The target is a sulfocyanin-like C-terminal domain-containing protein from an Actinomycetes bacterium, and the sequence shown may be only one domain of it. Its site combines a hydrophobic helix near the N-terminus with loops that offer a mixture of nonpolar side chains, polar groups and exposed backbone. The binder is a helical minibinder of 94 residues. Nothing here has been tested at the bench: structures and binding outcomes alike are computed.

Target sequence: MKNFRLIGVLLLTASFALASCGADPTNFGTLPADTVSNKVTGNVHEWGIDLSAQKATAGEVTFAIANFGSIAHEFIVVKTDYEVGQIPLGANNRFDEEGEGVEAIDEIKEFPINTSEVLTVNLEAGNYQLLCNIAGHYANGMHAAFIVE

Starting binder: SEEEFRAGFLKAMIALFEELIKEADDPDEKEALKVGLAGLKEALKEGNMDKVEHSPDVEKYQKENPDANEFVPMIEAVISLYSTLRPAFLAANQ

In silico complex, binder last:
């Protein structure tokens, strides 16, 4: 294991600076935990995904997703029973989209900041995660649980 | 403007990385910093912040050094700082 002393100091200093600036809390403090909709709006940003609903009924679901971040992101619909944030990652800081216990259904491919994209998919009942699988982004928090009943 | 902020941020990061490279004693750490610097320079040249993590030099380093545990977090810290400062700067300069 390489010992990167100066990079380690940089990471500690950045963590204190970011904590003192205070990332804005989500504006969804009143959003019900079991909001159900098959027409979902949301956004991607560093380092998260916000959604207008956390559940849908089986059938056609539309995701209208804006990139509110500062860099490009992707938005992938994955069927999985892994707990949110717990999909195993490979050595490249990505999970294997063809790996055990995950089924990548469809995605909005990497899209620029200040744009919006729409993804329409047909979803069976089950457990899903909506996520970005660019290296390091899932591990940093770009995941949201989604349940189809 | 957003373009002026991005360029100013990247120039400041380039200057910081150049100073860290001068201070680095460990050749492996110096190499990692030089790769990060190359990504910053490409992002500035292309006018595209995505190059900080997607430049060919950064991708090559990650492929060749899967055990360099602090490299990806270093890149993500630069991006995190940018993503925190950018909205505040743009709001202040409407």
């Amino acid at each position: 294991m390489k010992n990167f002393r100066l990079i380690g100091v940089l990471l500690l200093t950045a963590s204190f600076a970011l904590a003192s600036c205070g990332a804005d809390p989500t504006n969804f403090g009143t959003l019900p935990a079991d909001t159900v909709s098959n027409k979902v709006t949301g956004n991607v940003h560093e380092w998260g995904i916000d959604l207008s609903a956390q559940k849908a009924t089986a059938g056609e679901v539309t995701f209208a997703i804006a990139n509110f971040g500062s860099i490009a992101h992707e938005f992938i619909v994955v069927k999985t029973d892994y707990e949110v944030g717990q999909i195993p990652l490979g050595a490249n800081n990505r999970f294997d989209e063809e790996g055990e216990g995950v089924e990548a259904i469809d995605e909005i491919k990497e899209f620029p900041i200040n744009t919006s994209e729409v993804l329409t998919v047909n979803l069976e009942a089950g457990n899903y995660q909506l996520l970005c699988n660019i290296a390091g982004h899932y591990a940093n928090g770009m995941h949201a649980a989604f349940i189809v009943e | 403007s957003e373009e002026e902020f991005r360029a100013g941020f990247l120039k400041a990061m380039i200057a910081l990385f150049e100073e860290l490279i001068k201070e680095a004693d460990d050749p492996d750490e110096k190499e990692a910093l030089k790769v990060g610097l190359a990504g910053l320079k490409e992002a500035l040249k292309e006018g595209n912040m995505d190059k900080v993590e997607h430049s060919p030099d950064v991708e090559k380093y990650q492929k060749e050094n899967p055990d360099a545990n602090e490299f990806v977090p270093m890149i993500e810290a630069v991006i995190s700082l940018y993503s925190t400062l950018r909205p505040a700067f743009l709001a202040a300069n409407q």

At the outset, binder E29 hydrogen-bonds to the backbone of target R5, L6 and I7, while binder F17, L33, P73 and M74 lie against the target's hydrophobic helix. The binder's third and fifth helices meet the loops around target W47, I71 and H137. Each mutant is made from, and compared with, the best design so far, called the parent.

## Y82→Q

Y82, in the binder's fifth helix, rests against target S70. With Y82→Q on the binder, predicted binding falls below that of the parent, which is retained. The mutant cannot be placed reliably on the target, so its contacts are unknown. A flexible amide may be a poor substitute for the broad face of a ring against this loop.

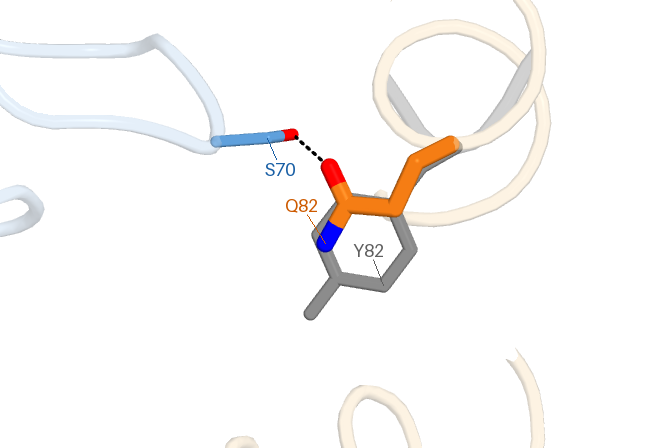
Y82→Q beside target S70, with the old side chain in gray, the new one in orange and the target in blue. These views use one predicted model apiece and draw its polar contacts as dashes; the discussion ignores those that don't recur across predictions.

## D50→E

Binder D50, in the third helix, touches target A72 and hydrogen-bonds to its backbone, close to the like charge of target E110. The modelled grip of the D50→E mutant loosens, and the mutation is dropped. No dependable bound arrangement emerges. Glutamate keeps the charge and adds a methylene group, which may carry the carboxylate beyond its backbone partner.

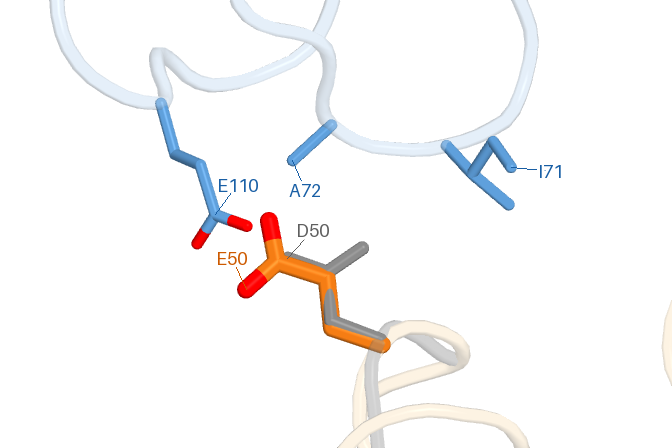
D50→E with target I71, A72 and E110.

## R86→Y

Binder R86 lies a helical turn beyond Y82 and also leans on target S70. R86→Y leaves the design a weaker binder in the prediction, so arginine stays. The new contacts are uncertain, but a rigid ring is plausibly harder to accommodate here than arginine's pliable chain.

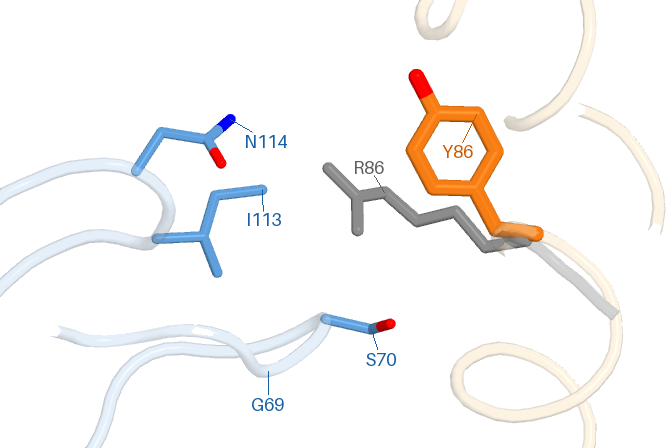
R86→Y, superimposed on the parent's pose, with target G69, S70, I113 and N114.

## D50→I

This mutation puts a branched hydrocarbon in place of the binder aspartate that bonds to target A72 near E110. With D50→I, computed binding is down, and the parent stands. The mutant's position on the target is unresolved. Isoleucine removes the like charge, but it is bulkier and its side chain cannot hydrogen-bond, costs that probably outweigh the relief.

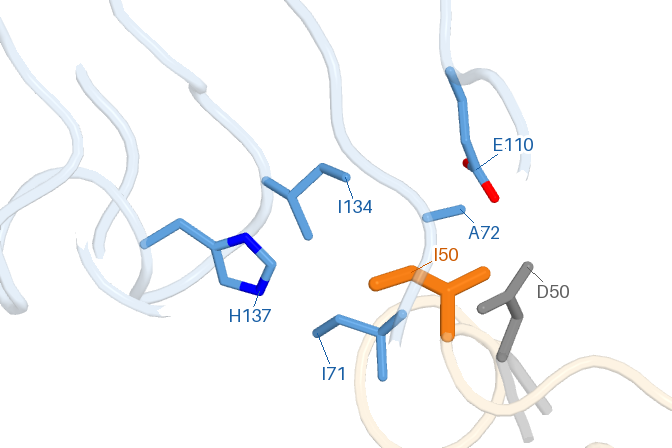
D50→I with target I71, A72, E110, I134 and H137.

## E76→Q

E76, in the binder's fifth helix, sits against target G136. The predicted grip of the E76→Q mutant neither tightens nor loosens appreciably, and the parent keeps glutamate. Glutamine preserves the G136 contact and adds a hydrogen bond to the backbone of target A135. The negative charge thus seems dispensable, and the new bond may do little more than replace one to water.

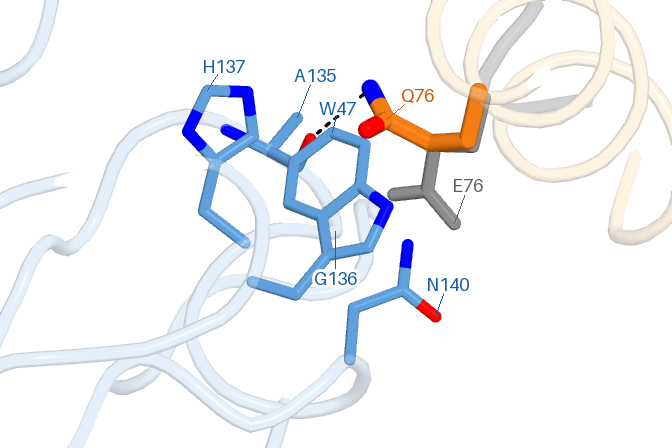
E76→Q with target W47, A135, G136, H137 and N140.

## E53→I

Binder E53 reaches from the third helix to hydrogen-bond with target H137. E53→I is predicted to make a weaker binder and is set aside. No trustworthy structure shows where the isoleucine lies. Its side chain cannot bond to the histidine, so loss of that polar pairing is the likely cause.

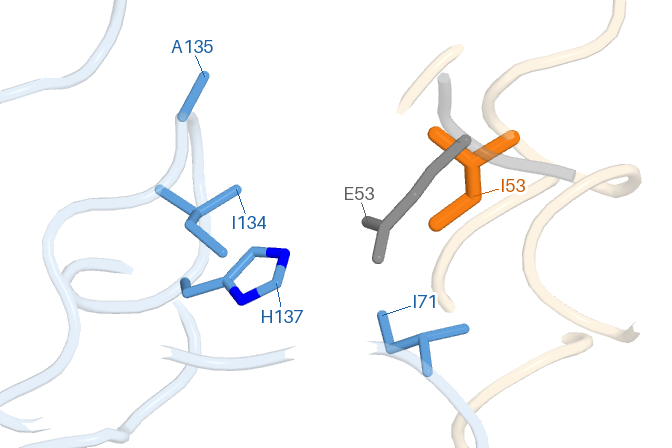
E53→I with target I71, I134, A135 and H137.

## S83→Y

S83, in the binder's fifth helix, touches target E46. S83→Y lowers modelled binding relative to the parent, and serine remains. The mutant has no well-defined placement, but a phenol ring may simply need more room than the target's loops allow.

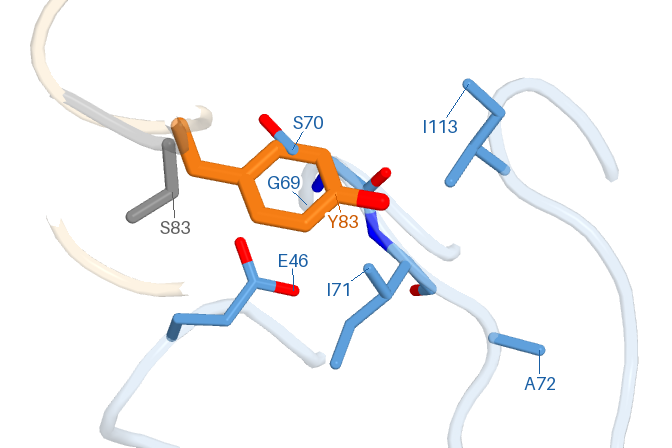
S83→Y, superimposed on the parent's pose, with target E46, G69, S70, I71, A72 and I113.

## Q62→M

Q62, in the binder's fourth helix, makes no consistent contact with the target. The computed grip of the Q62→M mutant tightens, and it becomes the parent. M62 lies against target N92 and hydrogen-bonds to it through the binder's backbone. Nearby, binder P66 gains a backbone-to-backbone bond with N92, and binder V72 settles against target N92 and A135. The less polar side chain appears to help this whole stretch close onto the target's loops.

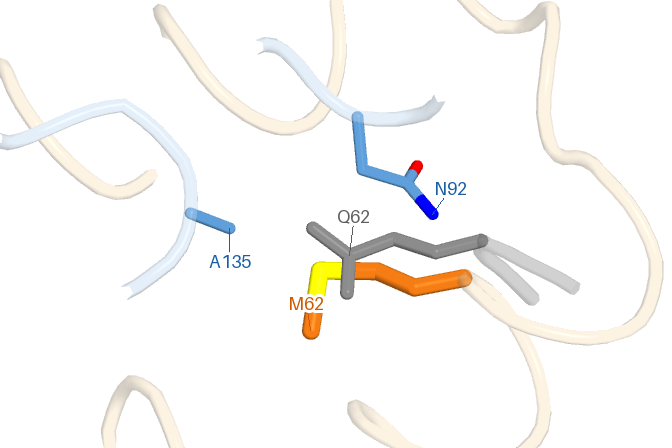
Q62→M with target N92 and A135.

## M62→S

The binder's new methionine, which contacts target N92, is next shortened to serine. M62→S leaves a far weaker binder by prediction, so methionine is kept. The mutant's contacts cannot be assigned with confidence. Serine has the same backbone groups available, which suggests that side-chain packing is what holds this region in position to bond.

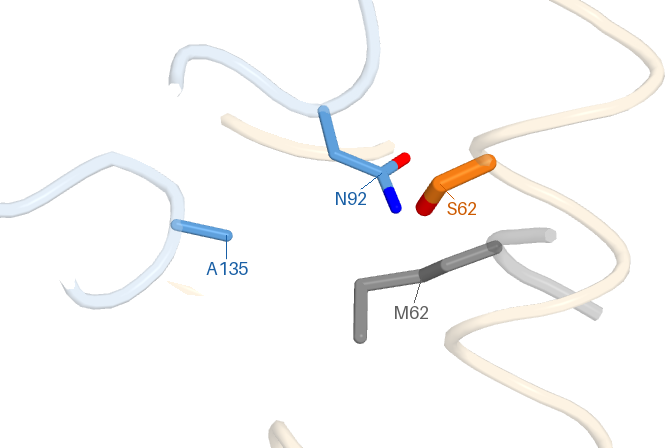
M62→S with target N92 and A135.

## D50→S

In the parent, binder D50 still touches target A72 and bonds to its backbone near E110. With D50→S, predicted binding is up, and serine is carried forward alongside M62. S50 keeps the hydrogen bond but no longer packs against A72, and elsewhere binder S80 loses contact with target L18. Unlike glutamate or isoleucine, serine is both short and polar, and it probably gains by preserving the bond while removing the repulsion.

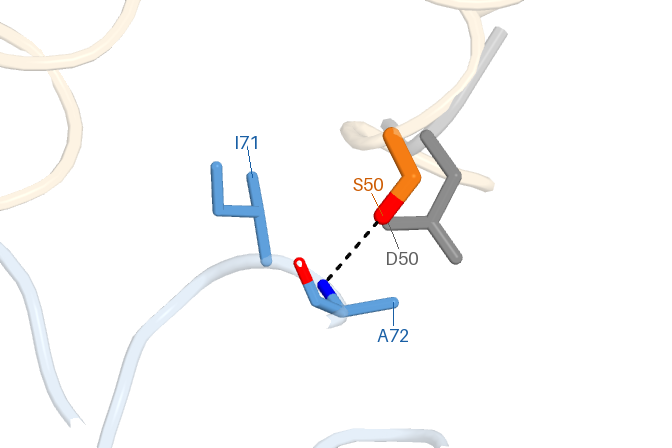
D50→S with target I71 and A72.

## Y61→M and K63→N

These mutations flank M62 in the binder's fourth helix, where Y61 grazes target F4 and K63 only brushes target N92. The double mutant's grip is predicted to loosen, and neither mutation is kept. M61 has no consistent partner, and N63 remains marginal to N92.

The binder also shifts. Its A77 meets target L11 and L12, and its L81 backbone bonds to target S15. Meanwhile, binder F17 leaves target L10, binder D28 leaves target K2, and binder E29 loses its bond to the target R5 backbone. This exchange may explain the decline, though neither mutation can be singled out.

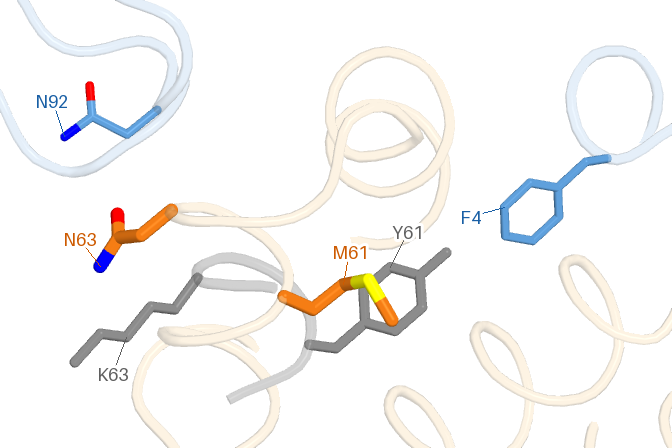
Y61→M and K63→N with target F4 and N92.

## M62→Q and N69→D

Binder M62 now rests on target A135 as well as N92, while N69, in a binder loop, makes glancing contact with target M1. Together, M62→Q and N69→D give a weaker predicted binder, leaving the parent unchanged. Q62 retains the N92 packing and backbone bond but loses A135, and D69 finds no regular partner. The result fits the earlier advantage of methionine over glutamine, although the added charge at position 69 may contribute.

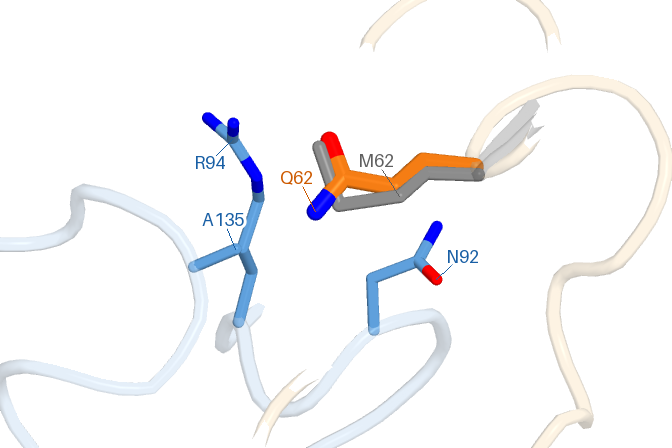
M62→Q with target N92, R94 and A135.

## A88→L

A88 lies toward the end of the binder's fifth helix, without any lasting target contact. A88→L raises computed binding, and this mutant becomes the parent. Leucine has no lasting target contact either, so the interface contacts do not explain the gain.

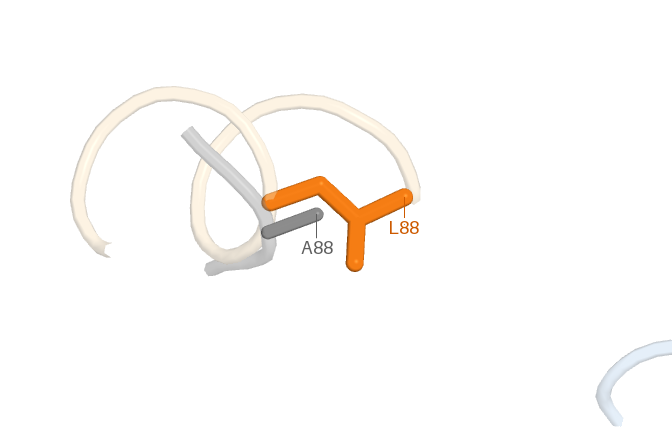
A88→L, with no target residue near enough to be drawn.

## S50→K

Binder S50 hydrogen-bonds to the backbone of target A72, and lysine brings a long, positively charged side chain to that spot. The modelled grip of the S50→K mutant loosens sharply, and serine is retained. No reliable bound structure is obtained. Although lysine could in principle pair with target E110, size seems to matter more than charge: every replacement larger than aspartate tried here fares worse, whether acidic, nonpolar or basic.

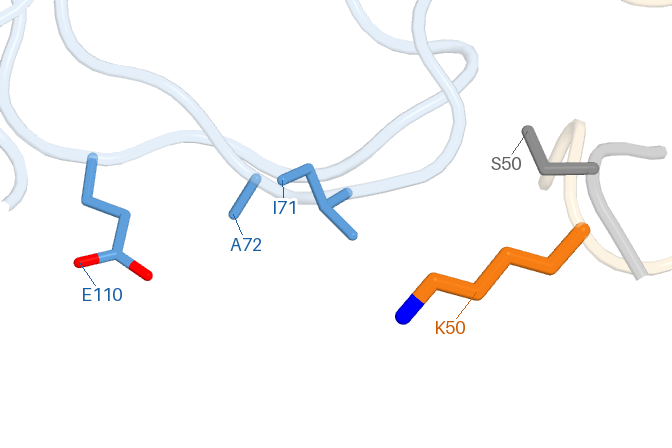
S50→K with target I71, A72 and E110.

## E76→M and A77→S

In the current parent's fifth helix, E76 touches target W47 and G136 and hydrogen-bonds to target N140, while A77 skims target L11 and A14. E76→M with A77→S leaves the design a stronger binder in the prediction, and both are adopted. M76 gives up the hydrogen bond and nestles against target W47, G136, H137 and N140, whereas S77 keeps the same faint contacts as alanine. Broader packing by a flexible, nonpolar side chain is a plausible reason, consistent with the lack of gain from polar glutamine, but neither mutation is tested alone.

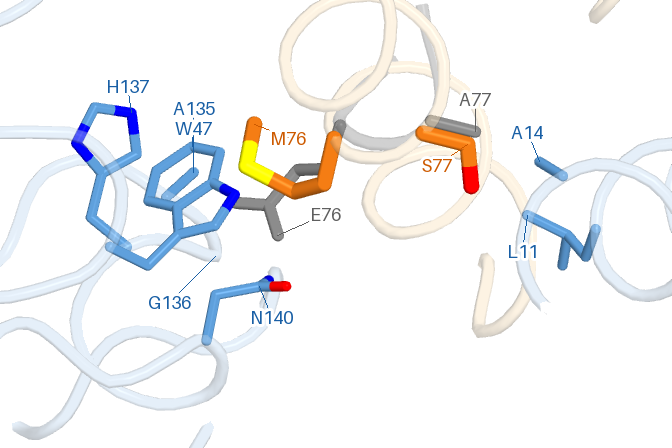
E76→M and A77→S with target L11, A14, W47, A135, G136, H137 and N140.

## The resulting design

The best design carries D50→S, Q62→M, E76→M, A77→S and A88→L. It is predicted to bind far better than the starting design, through a confidently modelled interface.

Final binder: SEEEFRAGFLKAMIALFEELIKEADDPDEKEALKVGLAGLKEALKEGNMSKVEHSPDVEKYMKENPDANEFVPMIMSVISLYSTLRPLFLAANQ

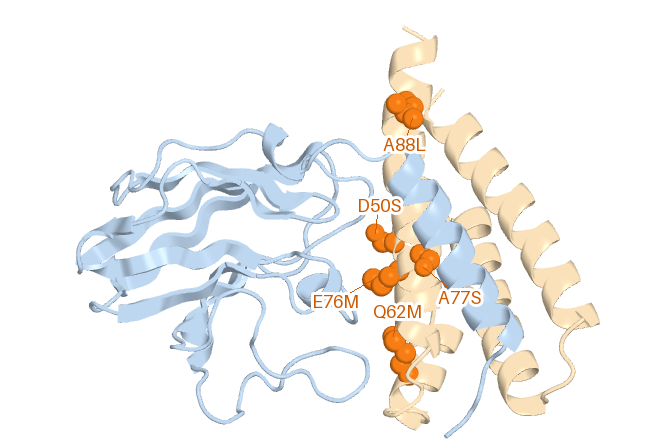
The whole final complex, with the target in pale blue, the binder in pale orange and side chains that differ from the start as orange spheres.

Along the target's N-terminal helix, the favored design supplies nonpolar cover from binder F17, L33, P73 and M74, with binder E29 and E70 bonding to exposed backbone at and just before the helix's start. Binder D25 and D28 form salt bridges with target R5 and K2, respectively. These roles rest on the modelled structure alone, since none of these positions is mutated.

At the loops, the predictions favor a small, uncharged hydrogen-bonding residue at binder position 50, facing target A72, and glutamate at 53, facing target H137. They favor methionine at binder 62 against target N92 and A135 and, together with S77, methionine at 76 beside target W47. Binder Y82, S83 and R86 are best kept against target S70 and E46, and leucine is preferred at binder 88 for reasons that remain unclear. The changes to avoid, by the same predictions, are bulk at binder 50 or 83, a short side chain at 62, loss of the polar partner at 53, glutamine at 82, tyrosine at 86, and the paired mutations at 61 and 63 that shift the binder on its target.